Nanobody substitutions against a DUF4351 domain-containing protein

The target is a DUF4351 domain-containing protein from a Chloroflexota bacterium.

Target sequence: MDEMLRNTPAYQKILKEGRAEGLEEGLEKGLEKGLEVGRQETLQRELQRQREALLDVIRARFPKIVRQAKKQVASIEDTSILLHLIIKMTTVPTAEEATQLLLDANEDEEQS

Starting nanobody, numbered sequentially along the chain: EVQLVESGGGLVQAGGSLRLSCVASGISISSILMAWYRQPPGNERDWVATIISTGTFYADSVKGRFTVSRDNAKNTLYLQMNSLEPEDTATYYCWDIIRQIWGQGTLVTVSS

Predicted complex (target, then binder):
């Protein structure tokens, strides 16, 4: 019985339309999920890039504080804070001021 | 003697492009951390862009319009400025992050 119905033109039209609708829905949902995962991977990649950049500046200018700074930088999860630190670290005159910038940045992130 | 000399500034109409150069002498820039700043007339010096080993970073106001690059063989840092606006009018300086040295500056004037 099912074989006879599957061979009718009406049934085949319904099956093609159902396949098309299912494919469209699956593609839309797959794209939405893929875009969300891509946004999270992009954020993590940017955080890593900025942490490495900040450490590069500190290593070049204030090598004596690098070990301590690695821990403080790794705990910062906000790209705006990291970018601000990169900018400021390029011009601060002393390692003492550099250390204070890192301390202030961690306090700001904890209060947010 | 270590010097940074900027060049390439001038008068350009809005929507135009300029490429600024910063030539280093007395040092190699192959692994140097460098930045571009600008000082609009009557204002403080503002950060424009930073180039470090792990990437480049831009101020929001220039992102997508300005590009930093370097040519280590020529000991030169570049700032390619596209889609220039009157608000980009400033004296542009390069900055050696490690040595804390400013260049002399090059004036960019963008007319409407």
């Amino acid at each position: 019985m099912d074989e006879m119905l599957r061979n009718t033109p009406a049934y085949q039209k319904i099956l093609k339309e159902g396949r098309a609708e299912g494919l469209e829905e699956g593609l839309e949902k797959g794209l939405e999920k893929g875009l969300e995962v891509g946004r999270q991977e992009t954020l993590q990649r940017e955080l890593q890039r900025q942490r490495e950049a900040l450490l590069d500046v500190i290593r070049a200018r204030f090598p004596k504080i690098v070990r301590q700074a690695k821990k403080q930088v790794a705990s910062i999860e906000d790209t705006s804070i990291l970018l601000h630190l990169i900018i400021k670290m390029t011009t601060v005159p002393t390692a003492e001021e550099a250390t204070q910038l890192l301390l202030d940045a961690n306090e700001d992130e904890e209060q947010s | 003697e270590v010097q940074l000399v900027e060049s390439g500034g001038g008068l350009v109409q809005a929507g135009g492009s300029l490429r600024l150069s910063c030539v280093a002498s007395g040092i190699s820039i192959s692994s140097i951390l460098m930045a571009w700043y600008r000082q609009p007339p009557g204002n403080e010096r503002d950060w424009v862009a930073t180039i470090i080993s792990t990437g480049t970073f831009y101020a929001d106001s220039v992102k997508g319009r300005f590009t930093v690059s370097r040519d280590n063989a020529k000991n030169t840092l570049y700032l390619q400025m596209n889609s220039l606006e009157p608000e980009d009018t400033a004296t542009y300086y390069c900055w050696d992050i490690i040595r804390q040295i400013w260049g002399q500056g090059t004036l960019v004037t963008v007319s409407s």

Every structure and outcome here is a computed prediction, and none has been checked by experiment.

The first design changes binder leucine 33 to aspartate, phenylalanine 57 to isoleucine and isoleucine 97 to threonine. Leu33 in CDR1 touches target Val57, Phe57 in CDR2 lies against target Arg49, Gln50, Ala53, Leu83 and Ile86, and Ile97 in CDR3 contacts target Arg61 and Thr90. When these substitutions are modeled, the complex is greatly destabilized. No reliable binding arrangement emerges, plausibly because three nonpolar contacts become smaller or more polar at once.

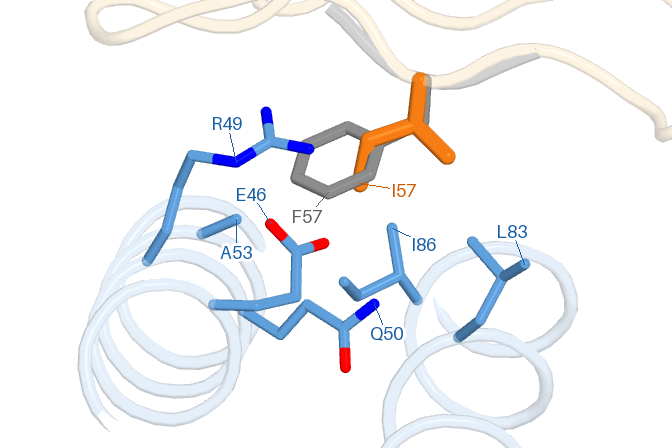
Phenylalanine 57 to isoleucine on the starting pose near target Arg49, Ala53, Leu83 and Ile86, with the old side chain gray, the new one orange and the target blue. In every panel, a dashed line is a polar contact in that particular model; the text follows the consensus of the predictions, so the two can differ.

Next come threonine 54 to isoleucine and isoleucine 97 to leucine. Thr54 in CDR2 only grazes target Arg49, Glu52, Ala53 and Asp56, while Ile97 also hydrogen bonds to target Arg61 through its backbone. With this pair, the binder is predicted to grip far worse. The model cannot place it confidently. Leucine branches farther from the backbone than isoleucine and may fit differently, though either substitution could be responsible.

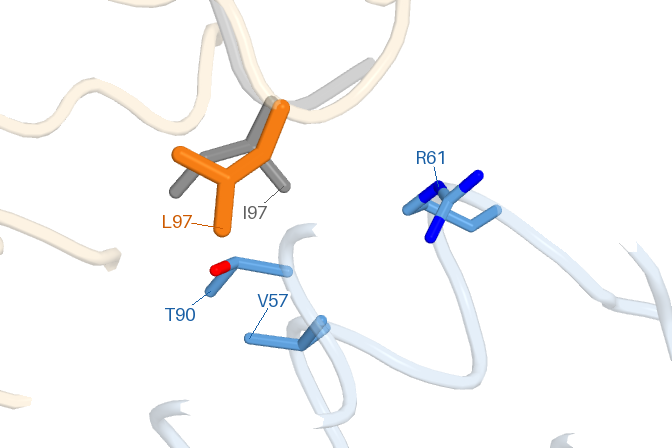
Isoleucine 97 to leucine on the starting pose, beside target Val57, Arg61 and Thr90.

Another design combines threonine 54 to asparagine, tryptophan 95 to histidine and isoleucine 97 to leucine. Trp95 in CDR3 hydrogen bonds to the backbone of target Thr90 and rests on target Thr91. The predicted verdict is sharply reduced binding, with no dependable pose. Histidine may lack tryptophan's reach, but the recurring Leu97 is also a suspect.

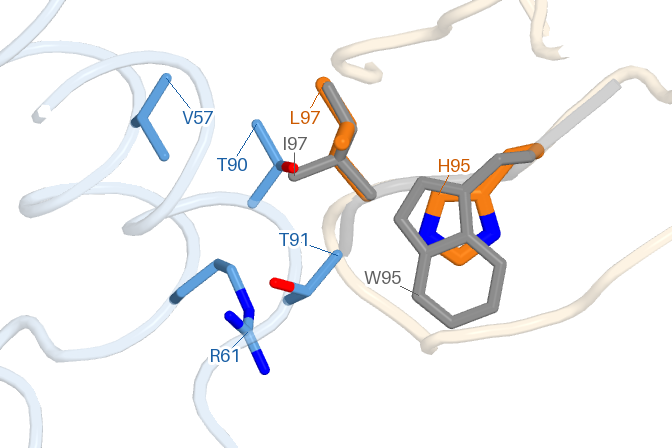
Tryptophan 95 to histidine and isoleucine 97 to leucine near target Arg61, Thr90 and Thr91.

Then come serine 31 to asparagine, leucine 33 to phenylalanine and isoleucine 97 to valine. Ser31 in CDR1 has no stable target contact, Leu33 reaches only target Val57, and Ile97 sits against target Arg61 and Thr90. The computed effect on binding is strongly favorable, and this becomes the current lead, with all three substitutions carried forward.

Phe33 spreads across target Asp56, Val57 and Ala60, and binder Ile52 now reaches target Val57 too. Val97 keeps both packing partners without the backbone hydrogen bond, and Asn31 makes no lasting contact. Binder Tyr37 loses its hydrogen bond to target Thr90, and binder Phe57 its contact with target Gln50. Wider coverage of the target helix by Phe33 is a likely explanation, although no design tests it alone.

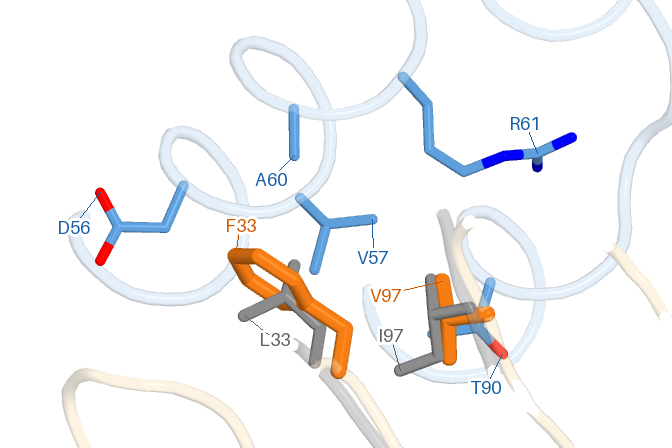
Leucine 33 to phenylalanine and isoleucine 97 to valine against target Asp56, Val57, Ala60, Arg61 and Thr90.

The next design takes threonine 54 to isoleucine and glutamine 100 to arginine. In the current lead, Thr54 hydrogen bonds to target Asp56, while Gln100 in CDR3 touches target Arg61 and Thr91 and hydrogen bonds to the backbone of target Thr90. This variant shows a large predicted loss in affinity. Its placement is uncertain, but putting a positive charge beside target Arg61 is a plausible cause.

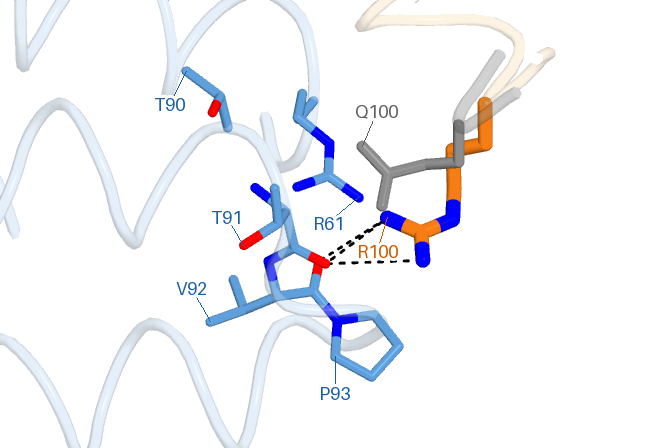
Glutamine 100 to arginine near target Arg61, Thr90, Thr91 and Pro93.

Phenylalanine 33 to arginine is paired with tryptophan 95 to tyrosine, replacing the rings that cover target Asp56, Val57 and Ala60 and engage target Thr90 and Thr91. Predicted affinity stands far below that of the current lead, and the model settles on no convincing complex. Arginine probably suits the largely nonpolar patch poorly, and tyrosine cannot put a hydrogen bond donor where tryptophan does.

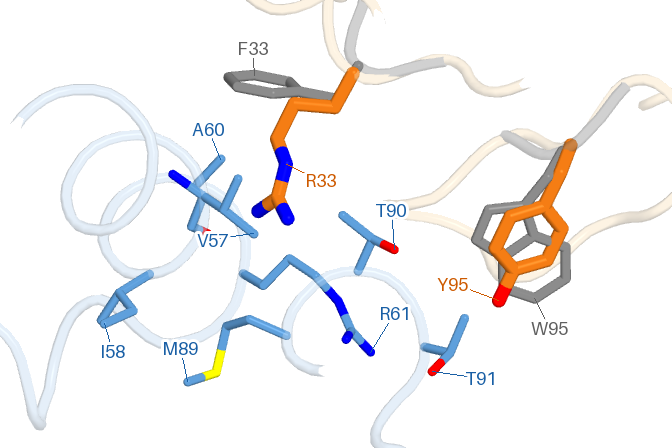
Phenylalanine 33 to arginine and tryptophan 95 to tyrosine on the lead's pose, near target Val57, Ala60, Arg61, Thr90 and Thr91.

Isoleucine 52 to tryptophan comes with valine 97 to leucine. Ile52 in CDR2 nestles against target Ala53 and Val57, and Val97 against target Arg61 and Thr90. Modeling these substitutions leaves the complex much less stable, without a trustworthy pose. Both add bulk at existing contacts, so crowding is a reasonable guess.

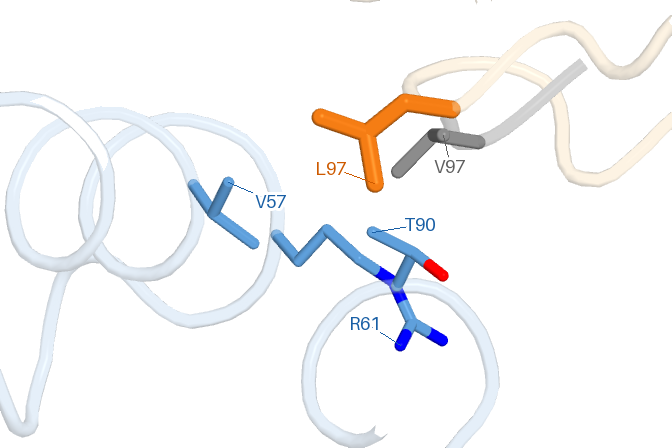
Valine 97 to leucine beside target Val57, Arg61 and Thr90.

A CDR2 design changes isoleucine 52 to leucine, threonine 56 to serine and phenylalanine 57 to tyrosine. Ile52 touches target Ala53 and Val57, the Thr56 backbone hydrogen bonds to target Arg49, and Phe57 contacts target Arg49, Ala53, Leu83 and Ile86. This binder is expected to grip worse. Leu52 keeps its partners, but Ser56 only brushes target Arg49, Tyr57 retains just target Ala53 and Leu83, and binder Thr54 loses its bond to target Asp56. Together these conservative changes seem to loosen the loop.

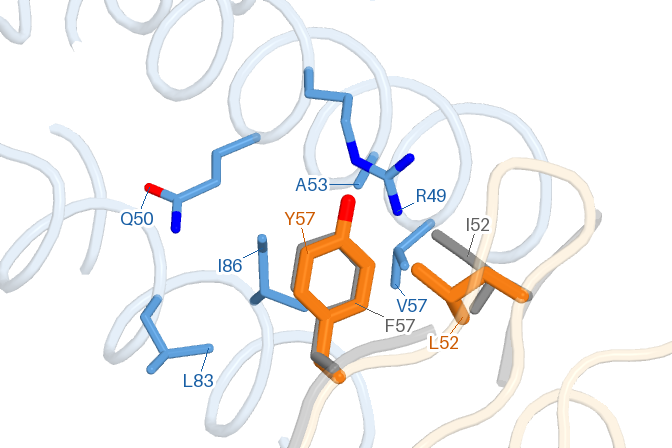
Phenylalanine 57 to tyrosine and isoleucine 52 to leucine among target Arg49, Ala53, Val57, Leu83 and Ile86.

Threonine 54 to isoleucine, threonine 56 to isoleucine and valine 97 to isoleucine follow. The threonines hydrogen bond to target Asp56 and Arg49 respectively, and Val97 meets target Arg61 and Thr90. The computed verdict is essentially unchanged binding, so the current lead stays. Ile54 shifts to target Glu52 and Ala53, Ile56 keeps the backbone bond, and Ile97 keeps valine's partners. Binder Ser53 gains a backbone hydrogen bond to target Asp56, while Phe33 loses target Val57. These trades apparently balance, which suggests Ile54 was not the main problem in earlier designs.

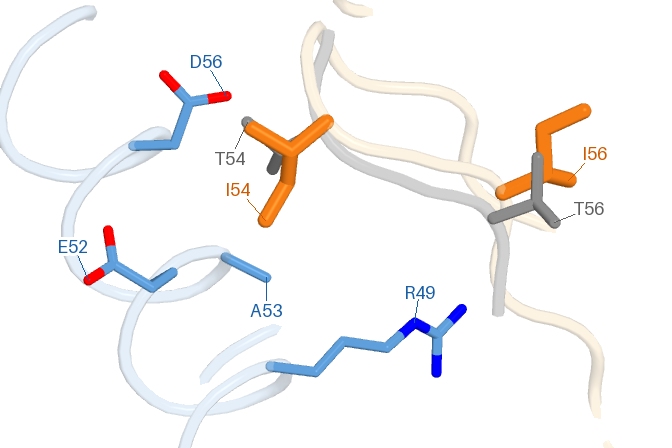
Threonine 54 to isoleucine and threonine 56 to isoleucine near target Arg49, Glu52, Ala53 and Asp56.

Another design has threonine 54 to leucine, valine 97 to isoleucine and glutamine 100 to arginine. Its substitutions replace Thr54 at target Asp56, and Val97 and Gln100 at target Arg61 and Thr90. The predicted effect on binding is severely detrimental. Leu54 touches target Glu52 and Asp56, and Ile97 packs as valine did. Arg100 loses glutamine's hydrogen bond, touches target Pro93 and sits close to target Arg61, supporting the idea of charge repulsion. The binder also loses the Trp47 contact with target Leu83 and the Thr56 bond to target Arg49.

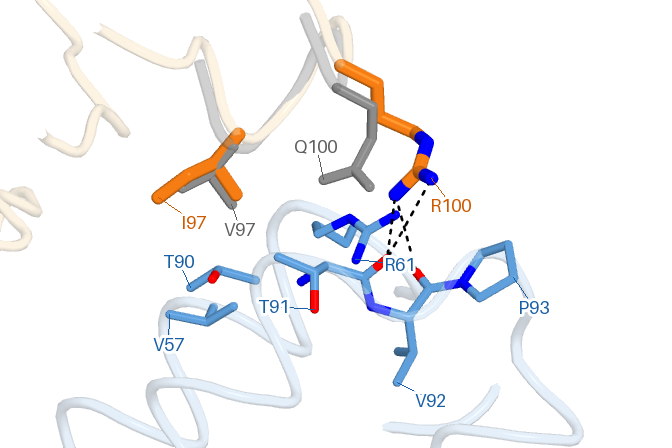
Glutamine 100 to arginine and valine 97 to isoleucine near target Arg61, Thr90, Thr91 and Pro93.

Next are threonine 56 to glutamate, phenylalanine 57 to histidine and valine 97 to leucine. Thr56 and Phe57 both meet target Arg49, with the ring extending to target Ala53, Leu83 and Ile86, while Val97 lies by target Arg61 and Thr90. This variant gives a steep drop in computed affinity and no credible pose. Histidine may be too polar for that hydrophobic surface, though Leu97 again clouds the interpretation.

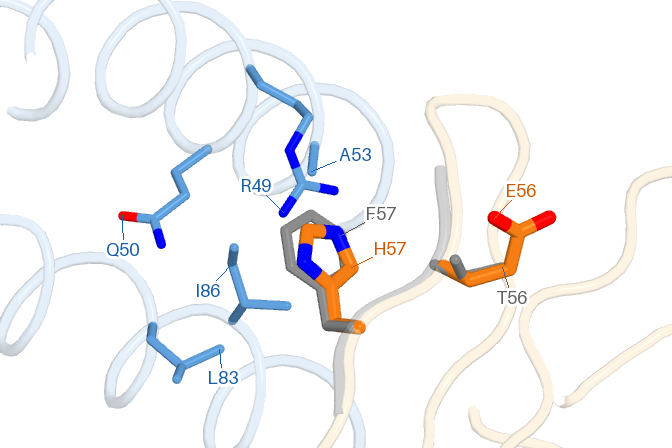
Phenylalanine 57 to histidine and threonine 56 to glutamate on the lead's pose, near target Arg49, Ala53, Leu83 and Ile86.

Serine 53 to threonine accompanies valine 97 to leucine. Ser53 makes only glancing contact with target Asp56, and Val97 rests on target Arg61 and Thr90. Predicted affinity falls well below that of the current lead. Yet Thr53 hydrogen bonds to target Asp56, Leu97 touches target Val57 and Thr90 with a backbone bond to target Arg61, and binder Tyr37 regains its bond to target Thr90. These contacts do not explain the loss, but every design containing Leu97 so far fares badly.

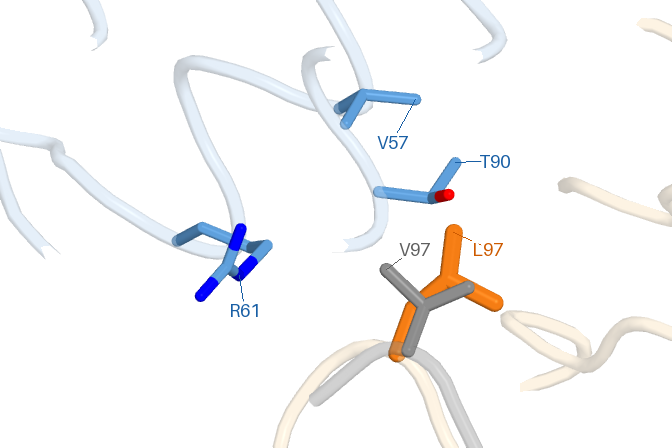
Valine 97 to leucine with target Val57, Arg61 and Thr90.

Within CDR3, valine 97 to glutamine is combined with isoleucine 98 to leucine. Val97 touches target Arg61 and Thr90, and Ile98 touches target Ala60. When the pair is modeled, the complex is heavily destabilized and its geometry is unresolved. A long, polar glutamine may be a poor substitute for compact valine, although Leu98 could contribute.

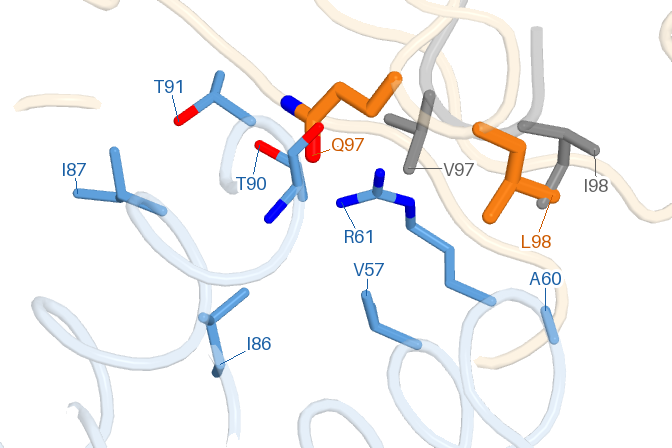
Valine 97 to glutamine and isoleucine 98 to leucine on the lead's pose, near target Val57, Ala60, Arg61 and Thr90.

Then come isoleucine 52 to tryptophan, phenylalanine 57 to glutamate and valine 97 to tyrosine. The old residues make nonpolar contacts that include target Val57, Leu83 and Thr90, respectively. The binder is predicted to hold the target far less well, and no reliable pose is found. Two bulky rings may crowd the interface, while glutamate would bring a charge up against target Leu83 and Ile86.

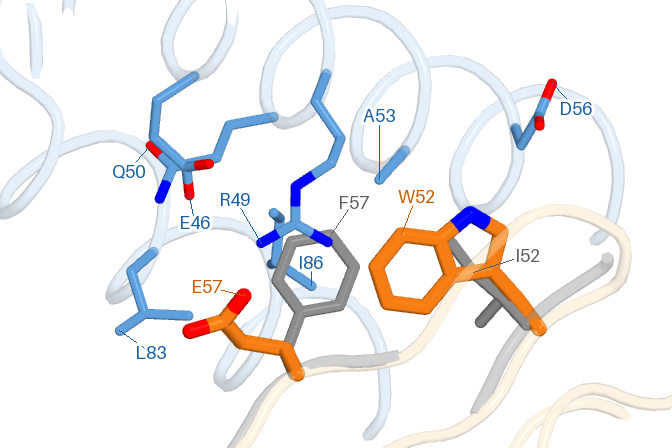
Phenylalanine 57 to glutamate and isoleucine 52 to tryptophan on the lead's pose, near target Arg49, Ala53, Asp56, Leu83 and Ile86.

Threonine 54 to arginine joins valine 97 to isoleucine and glutamine 100 to leucine. Thr54 bonds to target Asp56, Val97 touches target Arg61 and Thr90, and Gln100 bonds to the target Thr90 backbone. The predicted verdict is greatly reduced binding. Arg54 forms salt bridges with target Glu52 and Asp56, and Ile97 adds a backbone bond to target Arg61. Leu100 still touches target Arg61 but loses target Thr90 and Thr91. The salt bridges may not make up for losing glutamine's hydrogen bond and packing.

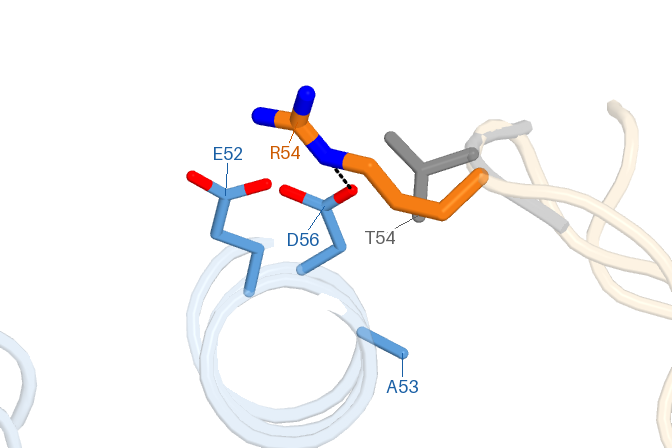
Threonine 54 to arginine beside target Glu52, Ala53 and Asp56.

Isoleucine 32 to tyrosine is paired with phenylalanine 57 to tryptophan. Ile32 in CDR1 has no persistent target contact, while Phe57 covers target Arg49, Ala53, Leu83 and Ile86. The computed effect on binding is favorable, and both substitutions are kept. Trp57 retains those partners, adds target Gln50 and hydrogen bonds to target Glu46. Binder Thr54 loses its bond to target Asp56, and Ile98 its contact with target Ala60. The larger ring and its NH donor probably explain the gain, though Tyr32, which makes no stable contact either, could act indirectly.

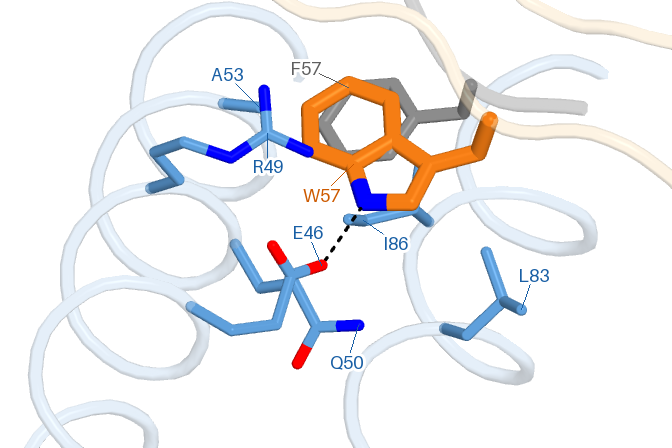
Phenylalanine 57 to tryptophan among target Glu46, Arg49, Gln50, Ala53, Leu83 and Ile86.

That design is the best overall, with a confidently modeled interface and far better predicted binding than the start. It carries Asn31, Tyr32, Phe33, Trp57 and Val97.

Final sequence: EVQLVESGGGLVQAGGSLRLSCVASGISISNYFMAWYRQPPGNERDWVATIISTGTWYADSVKGRFTVSRDNAKNTLYLQMNSLEPEDTATYYCWDVIRQIWGQGTLVTVSS

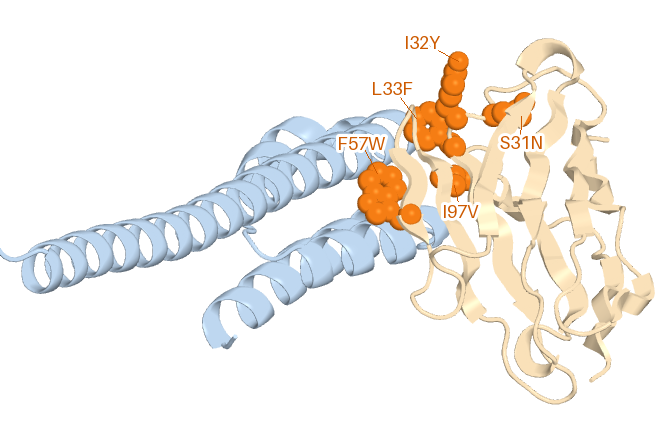
The final complex, with the target pale blue, the binder pale orange and the substituted side chains as orange spheres.

The predictions favor large aromatic side chains on this target's helices: binder Phe33 over target Asp56, Val57 and Ala60, and binder Trp57 spanning target Glu46 to Ala53 as well as Leu83 and Ile86. Framework Trp47 supports them by covering target Leu83 and Ile87, and binder Ile52 fits against target Ala53 and Val57. Around target Arg61 and Thr90, they favor a beta-branched hydrophobic residue, valine or isoleucine, at binder position 97. They also favor the neutral donors Trp95 and Gln100, which both bond to the target Thr90 backbone. Binder Ser53 supplies a hydrogen bond to target Asp56, while positions 54 and 56 appear to tolerate isoleucine.

Since the substitutions always come in groups, the warnings are inferences. The predictions disfavor designs with charges at binder position 33, smaller or charged residues at 57, tryptophan at 52, replacements for Trp95 or Gln100 (especially arginine beside target Arg61), and leucine, polar or bulky residues at 97.